Mutating a minibinder against a Fur family transcriptional regulator

The target was a Fur family transcriptional regulator from Cytophagales.

Target sequence: MPLTARINETLARHALRATPIRRQVLQVLLSRPYALSSNDIEQALGEAGIDRITLYRTLRTFEQQGVIHRVIDATDIIRYAACATGCTEHAHHDNHVHFKCTACQHTYCLNQVSIPPVVLPGRFQAERSDYLMSGVCSQCRPAA

Starting binder sequence: NLESLERLIRRLNPREFRILRRLLRRGAGGDKDARYQAYEFLDRAGARIADSPEEAEMFFNIFDMLFRQRGVREFDAIMRRRARQ

This is the structural model for those sequences.
Amino acid sequence: MPLTARINETLARHALRATPIRRQVLQVLLSRPYALSSNDIEQALGEAGIDRITLYRTLRTFEQQGVIHRVIDATDIIRYAACATGCTEHAHHDNHVHFKCTACQHTYCLNQVSIPPVVLPGRFQAERSDYLMSGVCSQCRPAA
Amino acid sequence: NLESLERLIRRLNPREFRILRRLLRRGAGGDKDARYQAYEFLDRAGARIADSPEEAEMFFNIFDMLFRQRGVREFDAIMRRRARQ
């Protein structure tokens, strides 16, 4: 599916009007295989004139409507990635492995890798699970 | 405007003031993510510190202006004038 069609379909699925700004921001997020901070997105959009407050509000709307989710990578920088089709405005279930590359510092969402089940002691009740691995990503490893 | 900034500062508790001041210092030092962290902080605190959505919007715009102008000294100066309030 062409990226333009993915963008329009994603916005429509989440009941968002496809404004030029929303399309531009989502295109940046879908064009990379790793999570992006707000500053990364601002830089990718360049001098085209997105206001920083407008970018913040766009990303918040996308998160609230389930278009994107926050990615945990052990830093205090907020990073975002596009959600798989299972995310909704009422349930952001981050049920996949995140991978922090120690060489390039990118954080990937490995959507096809499920978090292994963990049995907790009887007095512990999990409300959220995050699975973060660190290592060297496929782009930073020598070719096999 | 200065009156709006004074209203914002007066409504922050000491911990909140220190957090926003630290974010301004980081931004002045070249940390490009600090302003977005400040926006999120203000968004979370906004229901408590702003009397209306319009005032919350004003607080966002004023804080963004401080990042543009490296306004740590203005932030501190207002606090010194309004200390003990």

All structures and binding effects described here were predicted by computer, and none was measured.

Variant 1. The starting binder received D33K/R35Q/N61S. Its D33 had hydrogen-bonded to target S37 and rested against I77, its R35 had lain against the like-charged target R52, and its N61 had only grazed target I53. The variant ranked far worse and was dropped. It could not be placed reliably on the target. Reversing the charge at position 33 may have disrupted the bond to S37, but the three mutations could not be judged separately.

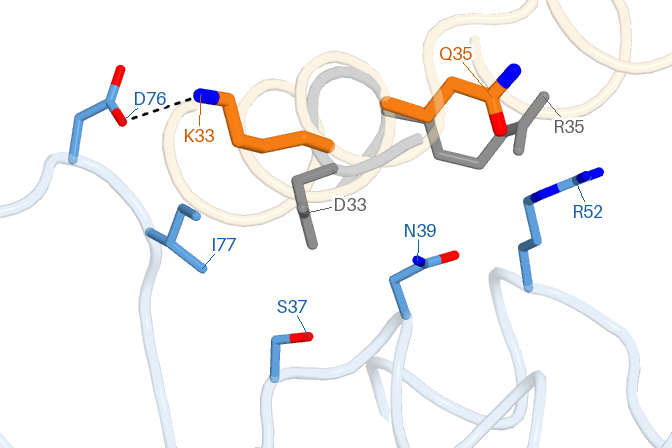
D33K and R35Q near target S37, N39, R52, D76 and I77, with old side chains in gray, new ones in orange and target residues in blue. Throughout, dashed lines are the polar contacts of just the one model drawn; the text goes by what most predictions agree on, which may be fewer bonds.

Variant 2. D33E/Y39L/D43S was also made from the start. Besides D33, it replaced binder Y39, which lay against target R52, I53 and Y56, and binder D43, which hydrogen-bonded to target Y56 and formed a salt bridge with R60. The combination was expected to hurt binding severely, and no dependable complex emerged. Losing an aromatic ring and a charge pair together was a plausible cause, although the longer acid at position 33 could also have contributed.

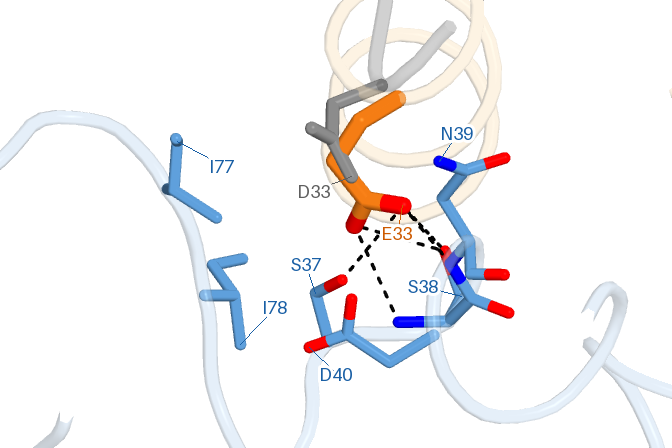
D33E beside target S37, S38, N39, D40, I77 and I78.

Variant 3. Y39I alone exchanged the binder tyrosine that covered target R52, I53 and Y56 for a smaller, branched side chain. This was expected to be a much weaker binder than the start, and its position on the target was uncertain. The starting interface apparently depended on the broad ring, which could span side chains that isoleucine would struggle to reach at once.

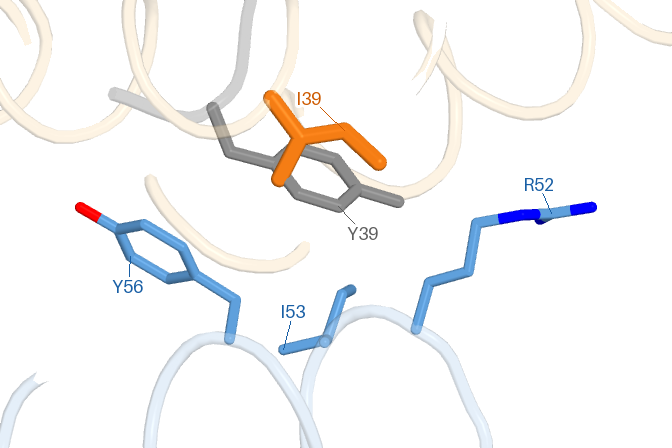
Y39I with target R52, I53 and Y56.

Variant 4. Y39K put a long, flexible, positive side chain in place of the same ring against target R52, I53 and Y56. It ranked far below the start, which remained the current lead. No trustworthy binding arrangement was found. Lysine offered no flat packing surface and probably brought an unwelcome charge close to target R52.

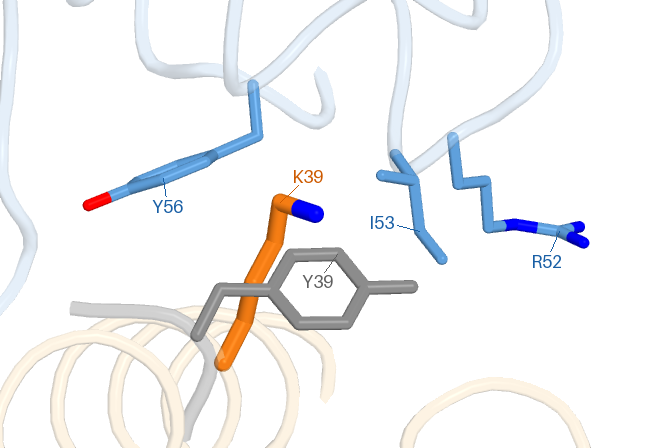
Y39K laid onto the earlier design's pose, with target R52, I53 and Y56.

Variant 5. E40D shortened a binder acid by one methylene group. The glutamate had formed a salt bridge with target R70. The mutation was expected to enhance affinity, and this variant became the current lead. D40 kept the salt bridge, added a hydrogen bond to target Y56 and packed against Y56 and I78, while binder Q37 gained contact with target D76. The shorter side chain seemed to hold its carboxylate where it could serve both the arginine and the tyrosine.

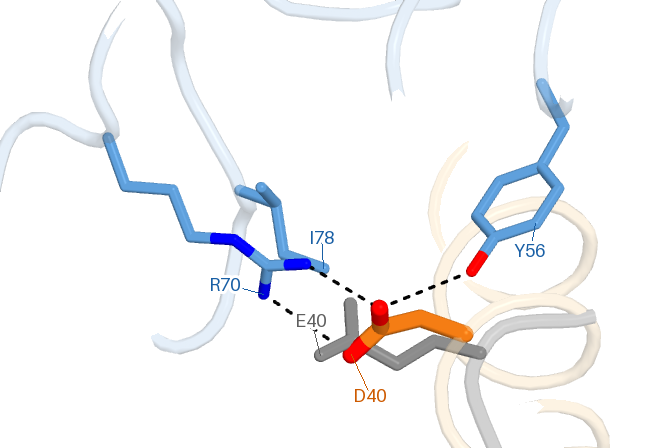
E40D among target Y56, R70 and I78.

Variant 6. G29R/R35Q/Q37R was added to the current lead. Binder G29 had no lasting contact with the target, R35 sat near the positive target R52, and Q37 touched target D76 and I78 while hydrogen-bonding to the D76 backbone. The variant ranked better, so all three mutations were carried forward. Q35 now hydrogen-bonded to R52, R37 preserved the contacts of the glutamine, and R29 stayed off the interface. Replacing a repulsion with a hydrogen bond was an attractive explanation, as was placing a positive charge near D76, but neither mutation was tested alone.

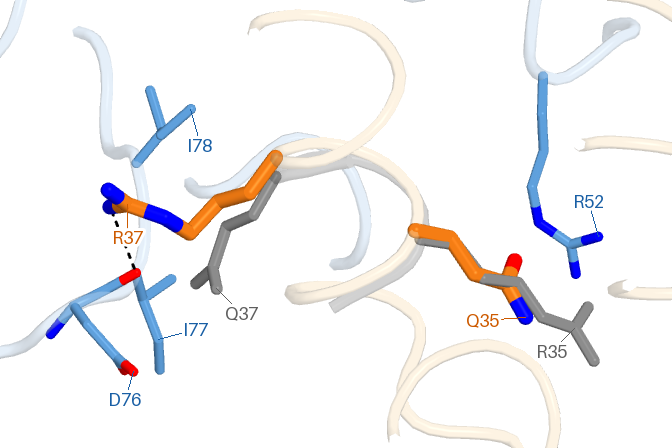
Q37R and R35Q with target R52, D76, I77 and I78.

Variant 7. M79F placed an aromatic ring in the binder's fifth helix, where the methionine had made no regular contact with the target. The ranking was essentially unchanged, and the mutation was not kept. F79 did not engage the target either, which probably explained the lack of effect.

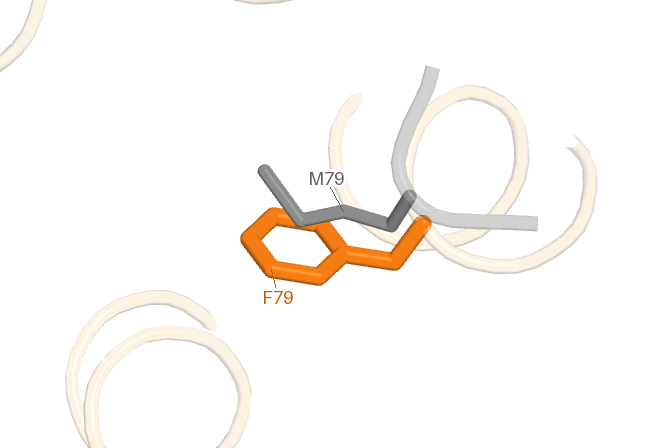
M79F, with no target residue close enough to be drawn.

Variant 8. S4I/Y39I paired a mutation in the binder's first helix, away from the interface, with replacement of the tyrosine lying on target R52, I53 and Y56. This variant ranked about level with the current lead and was not adopted. I4 made no steady contact, and I39 touched only Y56. Binder Y36 lost its packing against target Y56, but binder F60 reached target R57 and binder D64 formed a salt bridge with R52. Those adjustments, or the mutations gained since variant 3, may have compensated for the missing ring, although a role for S4I could not be excluded.

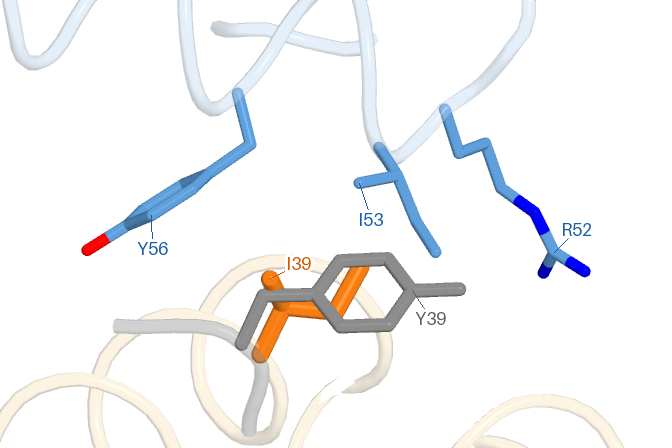
Y39I next to target R52, I53 and Y56.

Variant 9. Y36T/D40W altered two neighboring positions on the binder's third helix. Y36 had packed against target S38, R52, L55 and Y56 and hydrogen-bonded to E42, while D40 had linked target Y56 and R70 and touched I78. The pair was expected to reduce affinity sharply and was discarded. The binder had no well-defined placement. Threonine was probably too small to fill the tyrosine's space, and tryptophan was bulky and could not form the salt bridge, so either might have been enough.

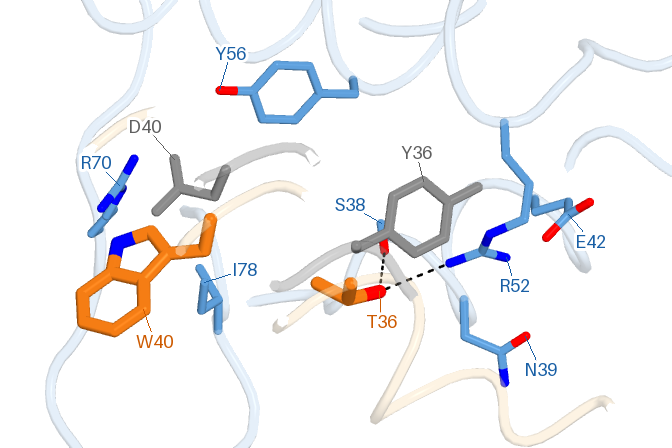
Y36T and D40W with target S38, N39, E42, R52, Y56, R70 and I78.

Variant 10. D40E/I49L/E55D made three chemically conservative substitutions. Of the original binder residues, only D40 had engaged the target consistently, through Y56, R70 and I78. The result ranked far worse than the current lead. E40 still paired with R70 but lost the Y56 hydrogen bond and the packing against Y56 and I78. L49 and D55 stayed clear of the target, and binder K32 picked up a contact with target E42. The losses pointed to position 40, though this variant alone could not establish that.

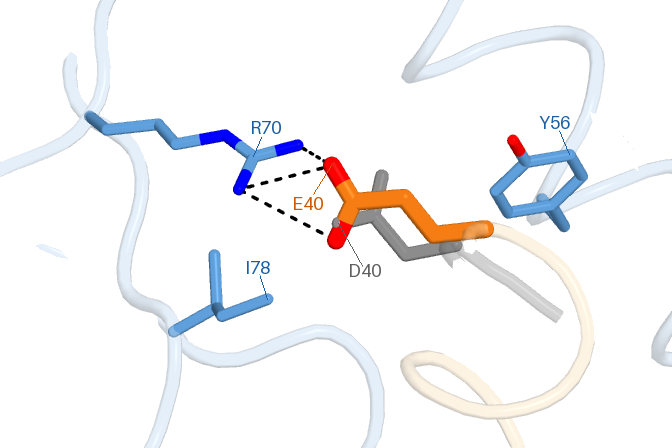
D40E near target Y56, R70 and I78.

Variant 11. In K32Q/D43E/F60L, the binder residues replaced were a lysine touching target N39 and lying near R52, an aspartate bonded to target Y56 and R60, and a phenylalanine resting on target I53 and Y56. A much weaker binder was expected, and the mutations were dropped. Q32 gained a hydrogen bond to target E42, E43 kept both polar links, and binder N61 reached target R57. However, L60 only brushed the surface, and binder D40 lost its hydrogen bond to target Y56. The new polar contacts apparently could not offset the loosening around Y56, though no single mutation could be blamed.

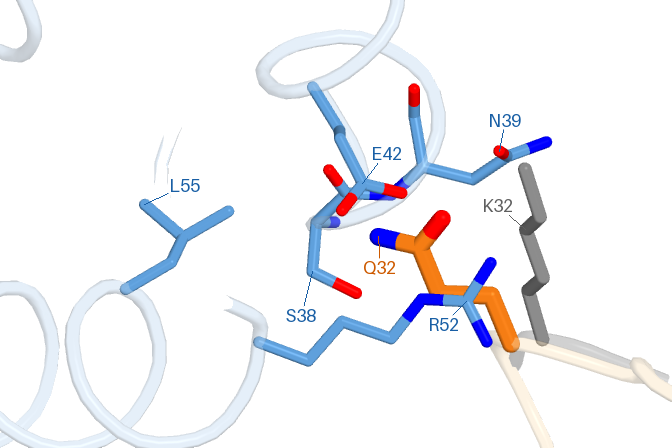
K32Q with target S38, N39, E42, R52 and L55.

Variant 12. Y36F/D40T/D43Y changed three binder residues that all touched target Y56. Their polar groups had also engaged target E42, R70 and R60, respectively. Together the mutations were expected to hurt greatly, and the current lead stood. No credible complex was predicted. The variant lacked the hydroxyl that bonded to E42 and both carboxylates that paired with the arginines, which probably left too little to hold the helix in register.

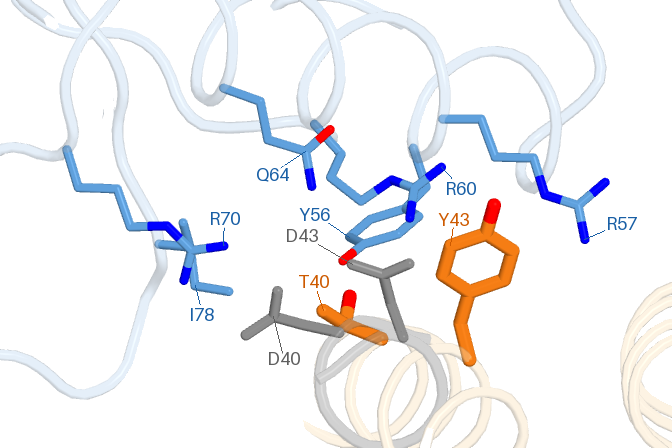
D43Y and D40T laid onto the earlier design's pose, with target Y56, R57, R60, Q64, R70 and I78.

Variant 13. Y36R/R44D replaced the binder tyrosine nestled among target S38, E42, R52, L55 and Y56, along with a binder arginine that paired with target E63 but lay near target R70. It ranked far worse and was set aside. The binder's location was again unresolved. An arginine at position 36 would have traded ring packing for a positive charge near R52, while D44 might have repelled E63. Their separate effects remained unknown.

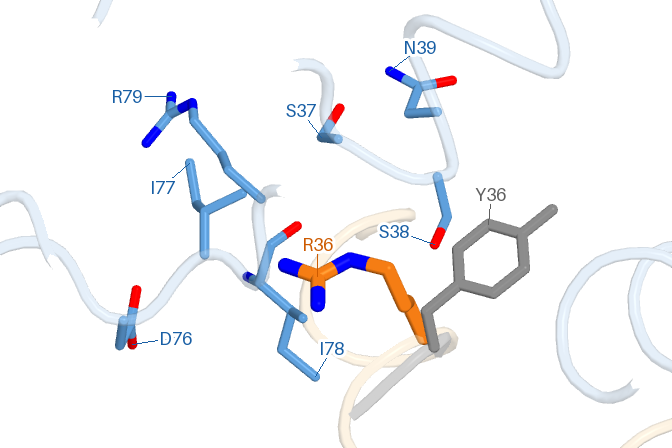
Y36R laid onto the earlier design's pose, with target S37, S38, N39, D76, I77, I78 and R79.

Variant 14. D40E was tried alone, lengthening the binder acid that contacted target Y56, R70 and I78. It was expected to reduce affinity substantially, so D40 stayed. E40 retained the R70 salt bridge and some packing against Y56, but lost the hydrogen bond to Y56 and the contact with I78. This mutation was therefore sufficient to account for variant 10. Together with variant 5, it suggested that the reach of the side chain mattered, since both acids supplied the same charge.

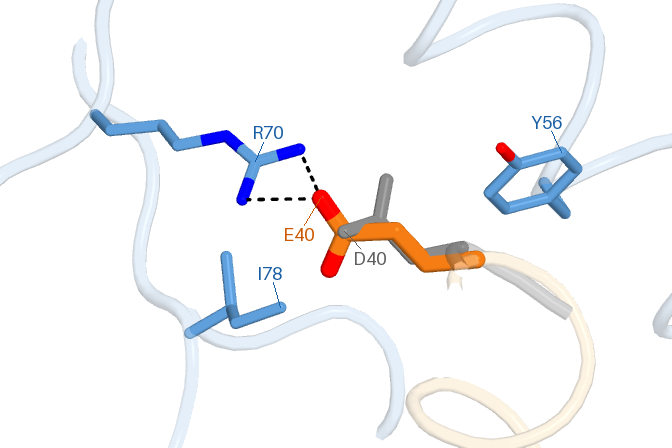
The single mutation D40E with target Y56, R70 and I78.

Variant 15. A47P/N61Q changed a binder alanine in the third helix that had no steady target contact and an asparagine in the fourth that skimmed target I53. The variant was expected to be a stronger binder and became the current lead. P47 remained off the interface, and Q61 touched I53 just as lightly, so these contacts did not explain the gain. Proline restricts the backbone and might have subtly reshaped the binder, but its effect was not isolated.

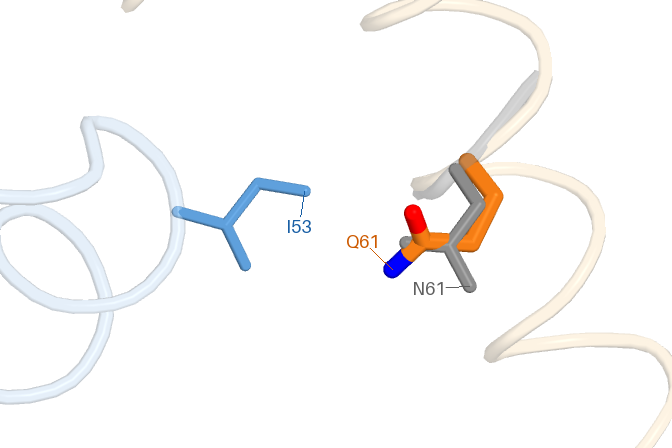
N61Q beside target I53.

Variant 16. Y39I/R81E combined replacement of the binder ring on target R52, I53 and Y56 with a charge reversal in the fifth helix, away from the target. It ranked worse and was not retained. I39 touched I53 and Y56 but not R52, and E81 made no lasting contact. Binder K32 also drew away from R52, while binder D43 gained a hydrogen bond to target Y56 and lost packing against R60. Isoleucine thus seemed an incomplete substitute whose cost depended on the rest of the binder, although R81E might have contributed here.

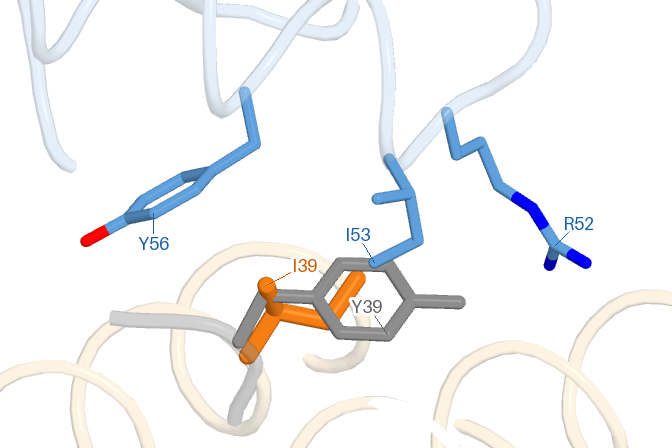
Y39I facing target R52, I53 and Y56.

Variant 17. L20F/R70G mutated the binder's second helix and one of its loops. Neither L20 nor the binder's own R70 had contacted the target consistently. The pair was expected to hurt, and the current lead was kept. The new residues also stayed off the target, yet binder R37 lost a salt bridge with target D76 and binder K32 no longer packed against target R52. A larger side chain or a more flexible loop may have shifted the scaffold and disturbed the interface indirectly.

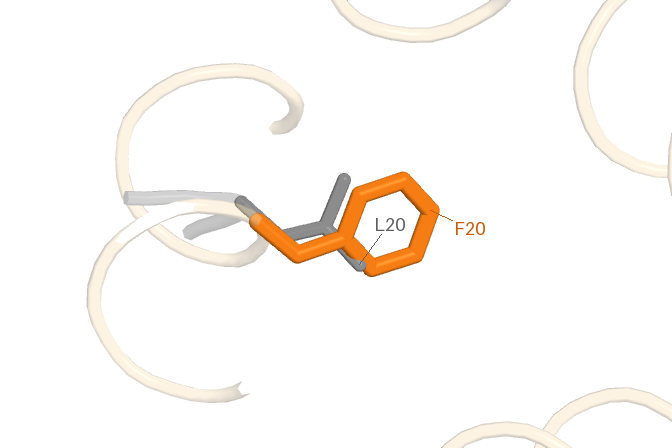
L20F, with no target residue near enough to show.

Variant 18. Y36F/D64Y removed the binder hydroxyl that hydrogen-bonded to target E42, from a ring packed against S38, R52, L55 and Y56. It also enlarged a binder residue touching target I53. The variant ranked far worse and was rejected. F36 lost E42 and R52 and instead reached target L59 and Y80, keeping its other neighbors, while Y64 still touched I53. The hydroxyl may have fixed the ring in a favorable position, but D64Y, which removed an acid from an arginine-rich interface, could also have been responsible.

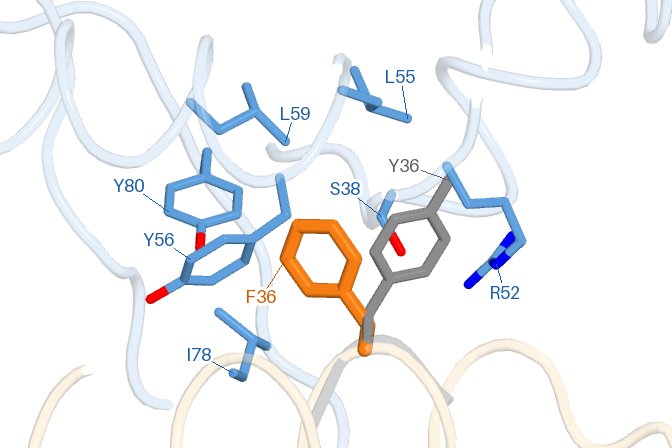
Y36F among target S38, R52, L55, Y56, L59, I78 and Y80.

The best design overall was variant 15, which carried G29R/R35Q/Q37R/E40D/A47P/N61Q. It ranked far better than the start, and its interface was predicted with confidence.

Final binder sequence: NLESLERLIRRLNPREFRILRRLLRRGARGDKDAQYRAYDFLDRAGPRIADSPEEAEMFFQIFDMLFRQRGVREFDAIMRRRARQ

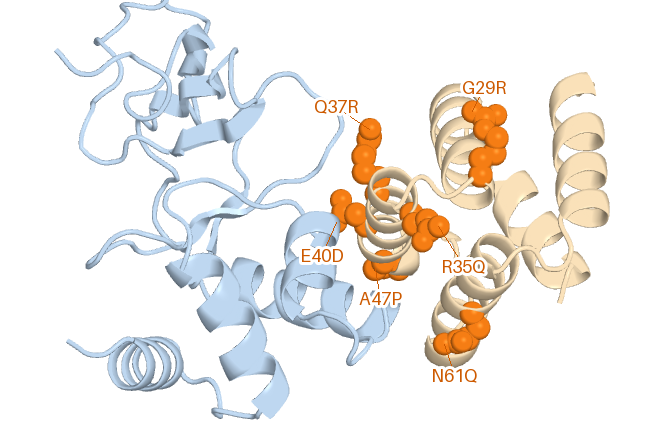
The whole final complex, with the target in pale blue, the binder in pale orange and the side chains that differ from the start as orange spheres.

The predictions favored a binder whose third helix surrounded target Y56 with rings and short acids. The clearest preference was for aspartate at binder position 40, where it could both hydrogen-bond to target Y56 and pair with R70. Tyrosine at binder position 36 combined packing with a hydrogen bond to target E42. Every variant that replaced it ranked far worse, though each carried other mutations. Tyrosine was also the safest choice at binder position 39, over target R52, I53 and Y56, with isoleucine tolerated in only one background. Binder F60 extended this packing from the fourth helix.

Around that center, the favored design matched the target's charges. Binder D43 and E57 paired with target R60 and R57, binder K32 with target E42, and binder R26 and R37 with target D76. Neutral Q35 hydrogen-bonded to target R52, and binder D33 and D64 rested against target I77 and I53. These roles were inferred from modelled contacts and, for some, from combined mutations, so they were less certain.

The predictions argued against lengthening the acid at position 40, putting lysine at position 39, or stripping away the rings and carboxylates around target Y56. They also favored caution away from the interface, where mutations could alter the ranking without touching the target.